Designing a nanobody against a DUF2255 family protein

The starting design is a nanobody of 125 residues, modelled against a DUF2255 family protein from Actinomycetes. Every structure and every shift in binding described here comes from computation, not from experiment.

Target sequence: MSGWTEEQLDGIGGTGEIRITSRGDDGELRRSRIIWVVREGDELYVRSVNGSGAAWYRGTRDHLAGHVSADGVEADVAFEDADDSLDDRIDAAYRAKYGAGSAAVDQITSPDARATTMRLVPDPA

Starting nanobody sequence: QVQLVESGGGLVQPGGSLRLSCAASGFIFILSYMNWVRQPPGKGLEWVSDIYSFGRFITYADSVEGRFTIIRDNDKKMVYLQMTSLKTEDTAVYYCARGDMESDVTPGSGDFDYEGQGTQVTVSS

Modelled complex:
């Protein structure tokens, strides 16, 4: 069950790109990156277009906690690895949002990118 | 083959305007953030501005903020730099530069993963 408000789903999930970061050992936010995001149902998902070697993705692995923002809407989040049974639905969300048949969408729906799929879980207030 | 081709430079009086263009080819354009950097006479490279895939995230060097506008056109694979209120200290060769969207690139370092050949801007009375 998603804890996202509709404002957060529209703001964070509706924009083409978001700012994302992970927390380090001291609880401080690391340097942010700009990445893509998709909404599927009432959930938000992210992938690394460059696969599991990307620095921001590797940074999530320590604490699975971070922060996202777009268009003045922001949230602290947990990162949860998505079940690979969702891959086809999340692929379809990327194709619908960013254009089926594009080389960029081919890359973010590749096996290497699929392996990095994470659900964004908003922290309770 | 990655290519970045700058144009639109020229001689202009202080207070004048120019619009620089950068034509990109040979890579998946929307998976890169794009930069303008410049090299003033007798000096090293100076970062000017960057813009991410959908134009939601844009940053300017303090020296040009309020005077320069970076624009990208993903359909045409073009980056522009609209320069206004030009000053003699804006005289430089201006380069278009590509950065990997998920890579941690320090602005102004000159360590972009590709740079164009440049276009000369000369501001003098």

Residues are numbered sequentially along each chain, not by an antibody scheme. In the nanobody's first binding loop, Ile28, Ile30 and Leu31 cover a largely nonpolar target patch around Trp36, Val49 and Ala104. The second loop, from Tyr52 to Phe57, lies against target Glu17 and the strands carrying Arg19 and Ile34. In the third loop, Asp100 hydrogen bonds to target Asn50, Glu102 sits among target Ser48, Val49, Asn50 and Trp56, and Asp104 pairs with target Arg31. Each step makes substitutions in the best design so far.

1. The nanobody takes Ile28 to Leu, Leu31 to Val and Tyr52 to Asn, and the modelled interaction gets much weaker. Originally, Ile28 rests on target Ala103 and Ala104, Leu31 on target Trp36, Val49, Ala104 and Gln107, and Tyr52 on target Ile34. The variant cannot be placed reliably, so its contacts are unknown. A poorer hydrophobic fit is plausible, but no single substitution can be blamed.

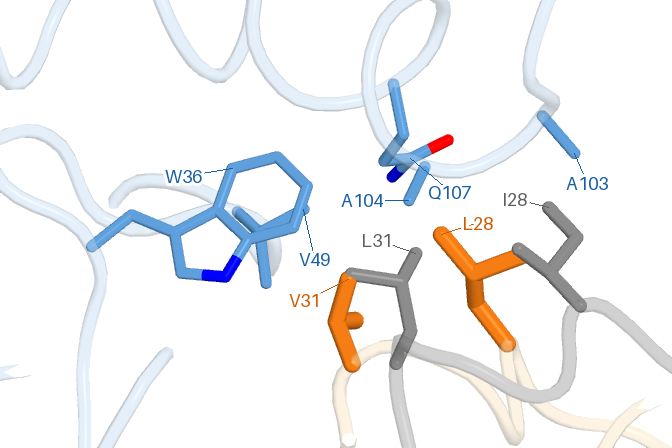
Binder Leu31 to Val and Ile28 to Leu, with old side chains gray, new ones orange, and target Trp36, Val49, Ala103, Ala104 and Gln107 blue. Throughout, dashed lines are the polar contacts of just the one model drawn; a bond that most other predictions lack is treated as absent in the text.

2. Changing binder Arg56 to Lys leaves predicted affinity about the same. Lysine keeps the salt bridge to target Asp71 and trades the contacts with target Glu17 for a hydrogen bond to target Thr15. Either positive side chain seems to suit this acidic spot, and the starting design stays.

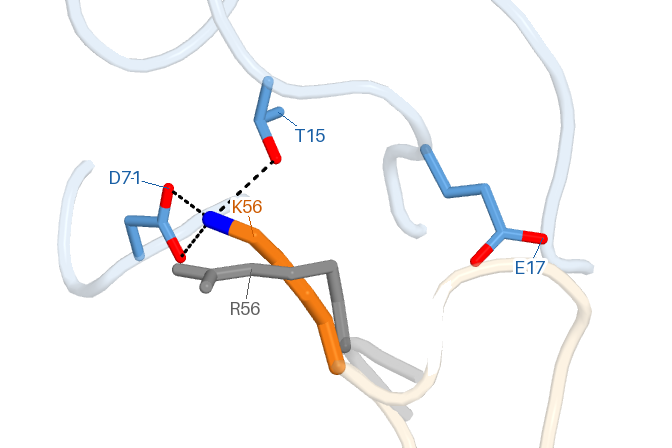
Binder Arg56 to Lys, with target Thr15, Glu17 and Asp71.

3. Binder Asp100 to Gln is predicted to stabilize the complex. Aspartate's hydrogen bond to target Asn50 goes, and glutamine finds no lasting partner. However, the backbone of binder Met101 now bonds to that asparagine, while binder Glu102 gives up contacts with it and meets target Ile35. The benefit may come from this resettling of the loop. This variant becomes the best design so far.

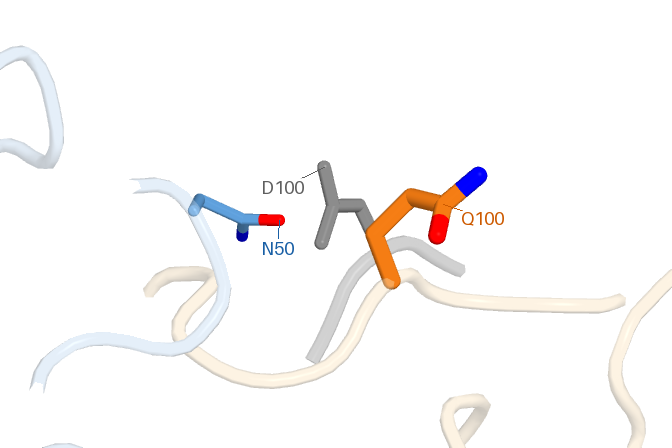
Binder Asp100 to Gln, with target Asn50.

4. Phe54 to Val, Arg56 to Lys and Asp104 to Glu in the binder are together expected to neither help nor hurt. Valine stays against target Gly16 and Glu17 but lacks the ring's reach to target Trp36 and Tyr98, while binder Ser53 gains a hydrogen bond to that tryptophan. Lysine loses the links to target Thr15 and Asp71, and glutamate preserves the salt bridge to target Arg31. Gains and losses may cancel, and the set is not kept.

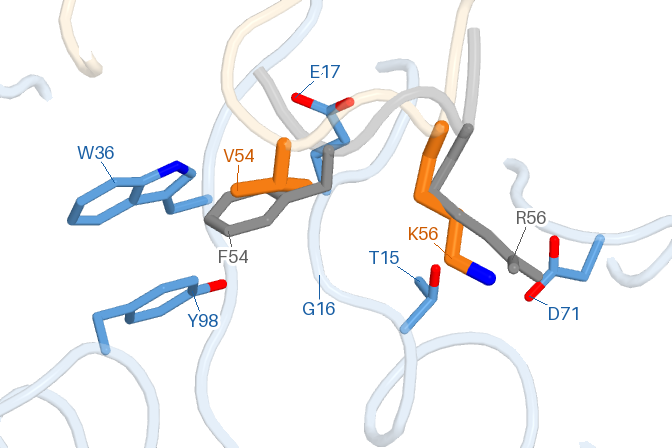
Binder Phe54 to Val and Arg56 to Lys, with target Glu17, Trp36, Asp71 and Tyr98.

5. With binder Met101 to Val, Ser103 to Glu and Asp104 to Tyr, affinity is expected to fall. Valine loses methionine's contact with target Trp36, and position 103 remains peripheral. Tyrosine lies against target Arg31 and Arg33 and bonds to the former's backbone, but cannot replace aspartate's salt bridge. The second loop also loses some contacts with target Glu17. Any of these losses could contribute.

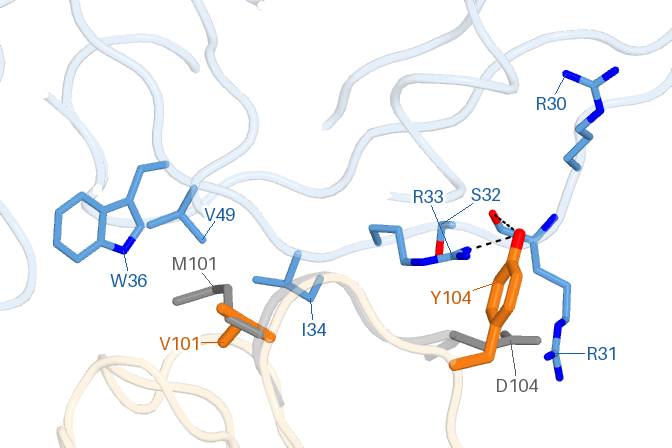
Binder Asp104 to Tyr and Met101 to Val, with target Arg31, Arg33, Trp36 and Val49.

6. Binder Phe57 to Asp is predicted to destabilize the complex greatly. The ring covers target Glu17, Ile18, Arg19 and Ile34, whereas aspartate offers only a salt bridge to target Arg19. The backbones of binder Gly55 and Arg56 also let go of target Glu17. A charge pair apparently cannot replace a broad nonpolar surface that may also hold the loop in place.

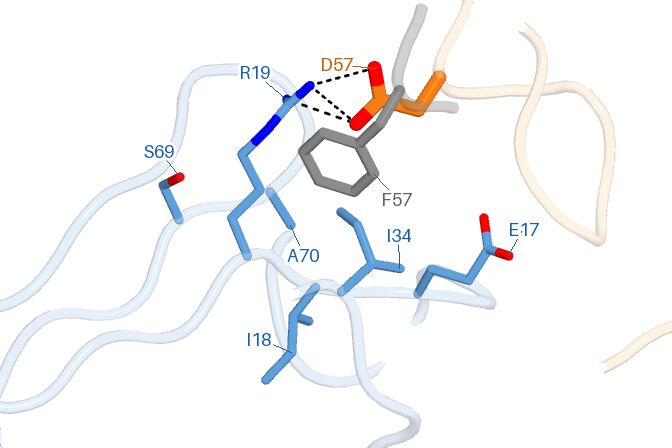
Binder Phe57 to Asp, with target Glu17, Ile18, Arg19 and Ile34.

7. The binder receives Met101 to Phe, Asp104 to Glu and Thr106 to Ile, and the modelled interaction is about as strong as before. Phenylalanine keeps the contact with target Trp36 and adds target Val49. Glutamate lies against target Arg31 and Arg33 without the earlier salt bridge, and isoleucine meets target Arg31 more fully than threonine does. Added packing may offset the lost charge pair, and the set is not adopted.

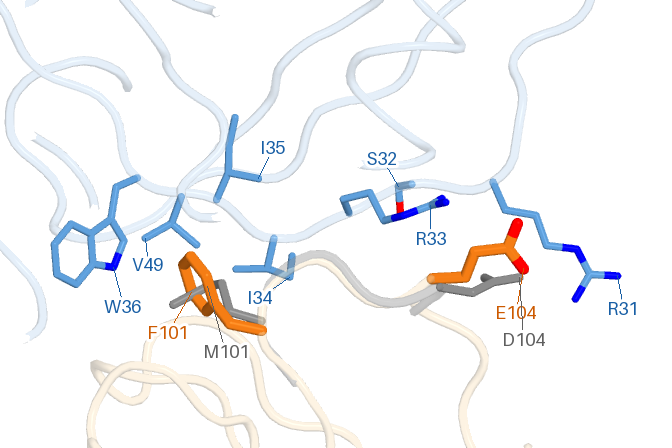
Binder Met101 to Phe and Asp104 to Glu, with target Arg31, Arg33, Trp36 and Val49.

8. Binder Tyr52 to Gly is expected to hurt badly. Tyrosine rests on target Ile34, while glycine only grazes that residue and target Glu17. Binder Gly55 and Arg56 lose their backbone bonds to the same glutamate, and new contacts from binder Ile30, Ser53 and Met101 do not compensate. The ring probably both covers the isoleucine and braces a loop that glycine leaves too flexible.

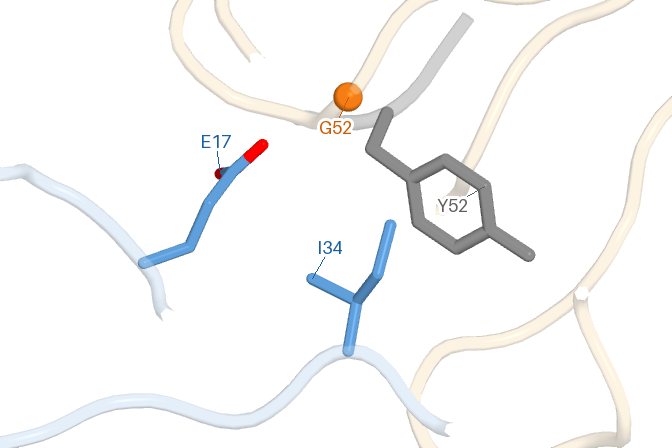
Binder Tyr52 to Gly, with target Glu17 and Ile34.

9. After binder Val105 to Trp, predicted affinity is essentially unchanged. Valine pairs backbone to backbone with target Ser32 and lies against target Ser32 and Arg33, whereas tryptophan merely brushes target Arg31. Binder Asp104 loses its salt bridge, and a backbone bond to target Arg33 passes from binder Glu102 to Ser103. The contacts do not explain why these losses cost so little. Valine stays.

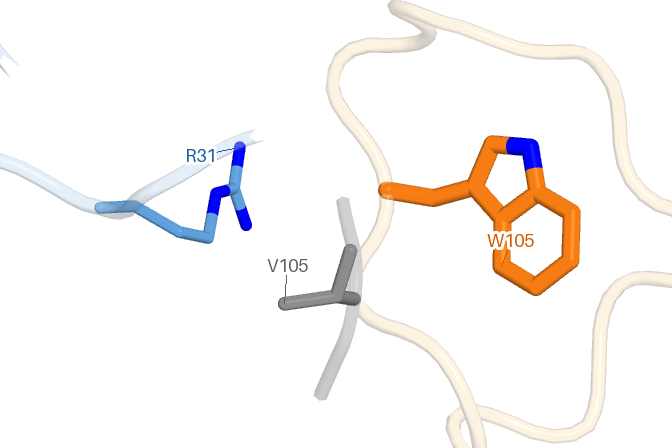
Binder Val105 to Trp near target Arg31, with the old binder laid onto the new pose.

10. Binder Gly55 to Ala makes no appreciable difference to the modelled interaction. The hydrogen bond to target Glu17 uses the binder's backbone and survives the added methyl group, although binder Arg56 loses its bond to target Thr15. There seems to be room for a small side chain but no reward, and glycine is retained.

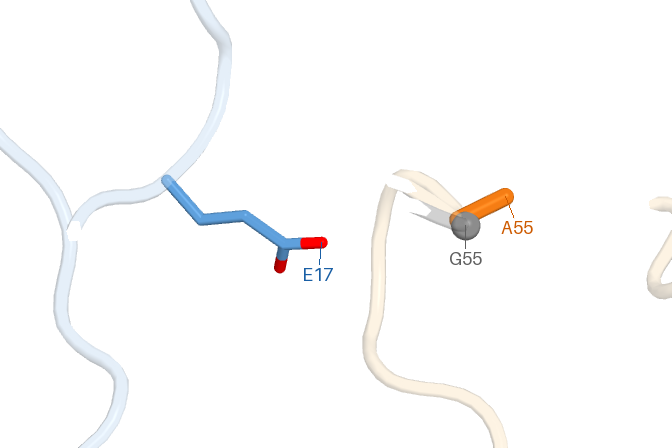
Binder Gly55 to Ala, with target Glu17.

11. Binder Glu102 to Thr is expected to reduce affinity sharply. Glutamate hydrogen bonds to target Ser48, Trp56 and the backbone of Val49, and fits against those residues and target Ile35. With threonine, no dependable binding arrangement emerges. A short, branched, neutral side chain probably cannot reach and satisfy the donors that surround the carboxylate.

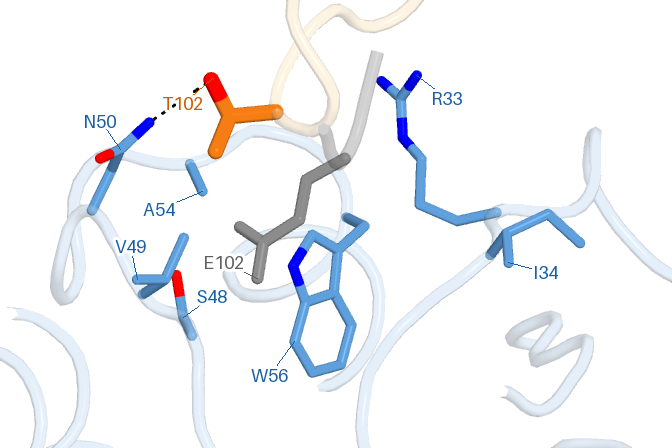
Binder Glu102 to Thr, with target Ser48, Val49, Asn50 and Trp56.

12. Combining binder Tyr52 to Val, Phe54 to Tyr and Arg56 to Gly weakens the modelled interaction. Tyrosine at 54 reproduces phenylalanine's contacts, but valine at 52 touches target Glu17 instead of Ile34. Glycine keeps only the backbone bond to target Glu17, giving up target Thr15 and Asp71. Hydrogen bonds shift elsewhere too, so the losses at 52 and 56 are likely causes, though neither is isolated.

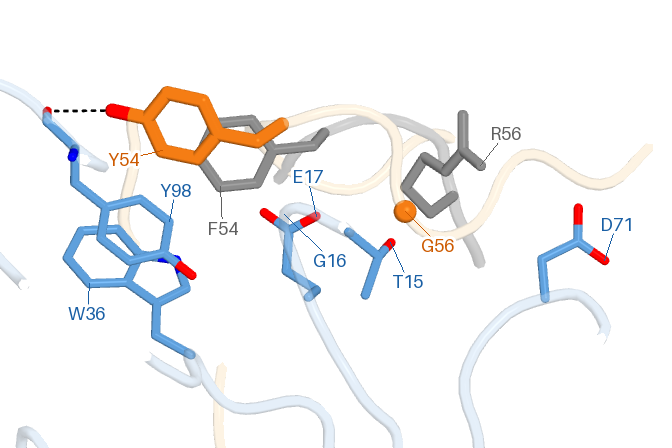
Binder Phe54 to Tyr and Arg56 to Gly, with target Thr15, Glu17, Trp36, Asp71 and Tyr98.

13. Binder Arg56 to Lys, Asp104 to Glu and Thr106 to Asp are together expected to enhance affinity. Aspartate at 106 forms a salt bridge with target Arg31, which threonine scarcely reaches. Position 104 leaves that arginine to pair with target Arg33 and bond to the backbone of target Ile34. Lysine holds target Glu17 but here loses target Thr15 and Asp71. Giving each target arginine an acidic partner is a plausible source of the gain, though the credit belongs to the set. All three substitutions are carried forward.

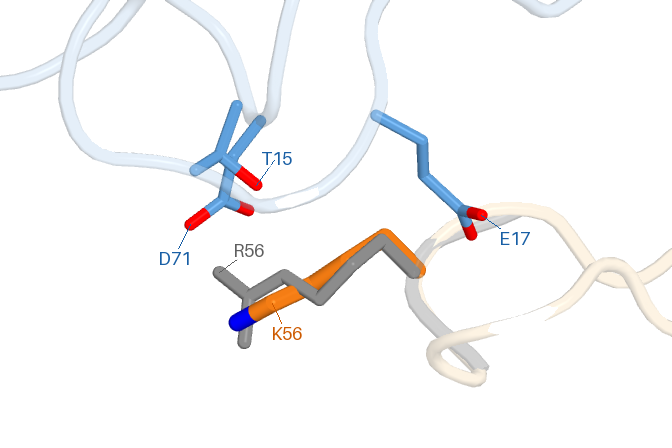
Binder Arg56 to Lys, with target Thr15, Glu17 and Asp71.

14. Leu31 to Tyr, Met101 to Ile and Glu102 to Asp in the binder are predicted to destabilize the complex severely. Beforehand, Leu31 and Met101 both touch target Trp36, and Glu102 bonds to target Ser48, Val49 and Trp56. Afterwards, the nanobody's placement is too uncertain to assign contacts. Tyrosine may crowd the nonpolar patch, branched isoleucine may fit poorly, or aspartate may fall short of its partners.

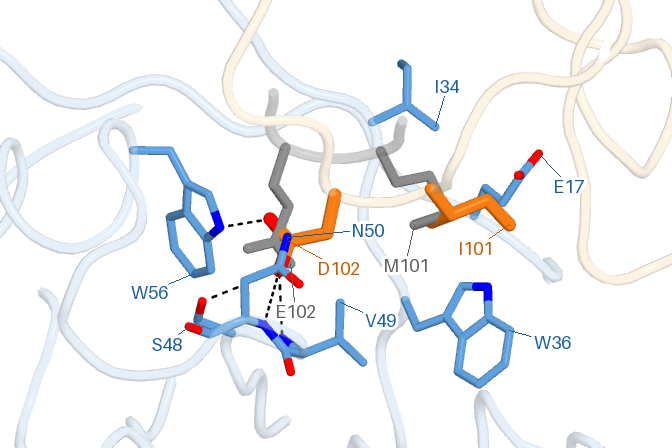
Binder Glu102 to Asp and Met101 to Ile, with target Trp36, Ser48, Val49 and Trp56.

15. With binder Tyr33 to Arg, Phe54 to Val and Gln100 to Asp, the modelled interaction gets stronger. Binder position 33 has no persistent target contact before or after. Valine gives up target Trp36 and Tyr98, while binder Ser53 gains a hydrogen bond to that tryptophan and the backbone of binder Phe57 gains one to target Glu17. Target Asn50 now bonds to binder Asp100 and Glu102 instead of the backbone of binder Met101. These polar gains may explain the result. Since this reverses step 3, the preference at 100 may depend on context, or the other substitutions may outweigh a cost. This variant becomes the best design so far.

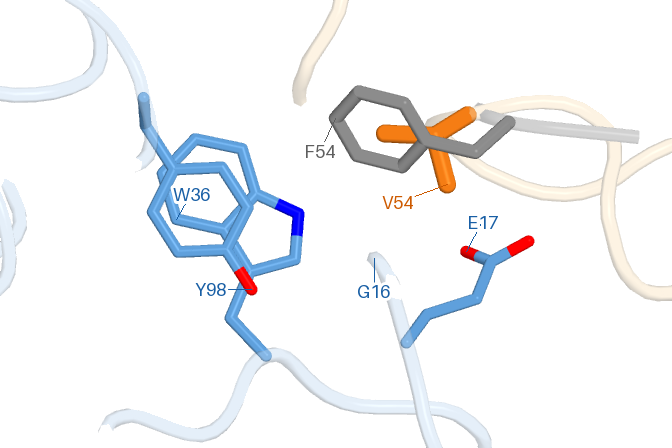
Binder Phe54 to Val, with target Gly16, Glu17, Trp36 and Tyr98.

16. Binder Leu31 to Thr, Lys56 to His and Phe57 to Gln are expected to reduce affinity greatly. In the best design so far, Leu31 covers the patch around target Trp36, Lys56 pairs with target Asp71, and Phe57 spans target Glu17, Ile18, Arg19 and Ile34. The variant yields no trustworthy structure of the complex. Making two hydrophobic contacts polar while removing a dependable positive charge may undermine both loops.

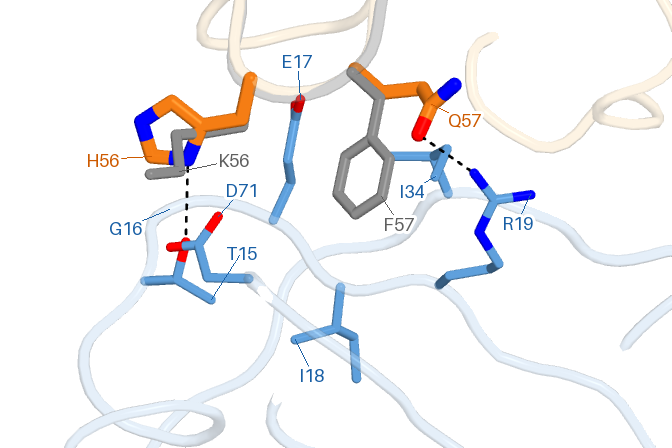
Binder Phe57 to Gln and Lys56 to His, with target Glu17, Arg19, Ile34 and Asp71.

17. The binder takes Asp100 to Ile, Glu102 to Asp and Val105 to Ala, which is expected to hurt considerably. Isoleucine loses the hydrogen bond to target Asn50. Aspartate at 102 leaves the site formed by target Ser48, Val49, Asn50 and Trp56 for target Arg33, Ala54 and Ala55. Alanine retains the backbone pairing with target Ser32, but binder Met101 comes away from target Ile35 and Trp36. This suggests that length matters at 102 as well as charge, although that substitution is not isolated.

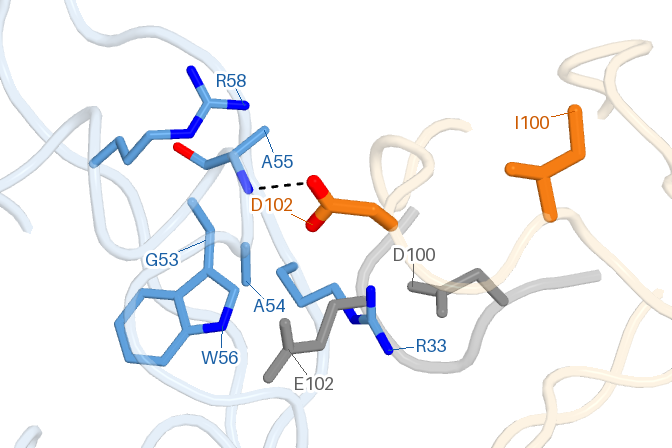
Binder Glu102 to Asp and Asp100 to Ile near target Arg33, Ala54, Ala55 and Trp56, with the old binder laid onto the new pose.

18. Binder Phe112 to Tyr is predicted to leave the stability of the complex much as it is. Neither ring makes lasting contact with the target, which probably explains the tolerance, although binder Met101 loses touch with target Ile35. The substitution is not kept.

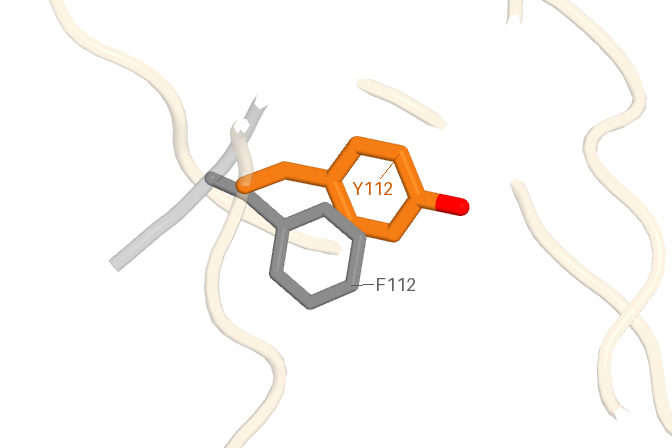
Binder Phe112 to Tyr, with no target residue close enough to be drawn.

The best design overall comes from step 15, and its confidently modelled complex is predicted to be far more stable than the starting one. It carries Tyr33 to Arg, Phe54 to Val, Arg56 to Lys, Asp104 to Glu and Thr106 to Asp, with position 100 back at aspartate.

Final nanobody sequence: QVQLVESGGGLVQPGGSLRLSCAASGFIFILSRMNWVRQPPGKGLEWVSDIYSVGKFITYADSVEGRFTIIRDNDKKMVYLQMTSLKTEDTAVYYCARGDMESEVDPGSGDFDYEGQGTQVTVSS

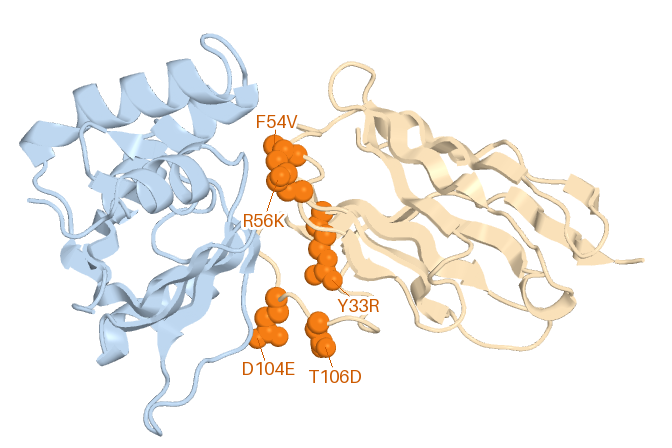
The whole final complex, with the target pale blue, the binder pale orange and side chains that differ from the start as orange spheres.

The predictions most clearly favor glutamate at binder position 102, reaching target Ser48, Val49, Asn50 and Trp56, and aromatic rings at binder 52 and 57, covering target Ile34 while their loop's backbone holds target Glu17. On the weaker evidence of combined substitutions, they favor hydrophobic side chains at binder 28, 31 and 101 for the patch around target Trp36 and Ala104, and acids at binder 104 and 106 facing target Arg33 and Arg31. Either lysine or arginine suits binder 56, near target Asp71, and binder 54, 55, 105 and 112 allow some variation. The predictions argue against shortening binder Glu102, removing the rings at 52 or 57 and, less certainly, replacing binder Leu31.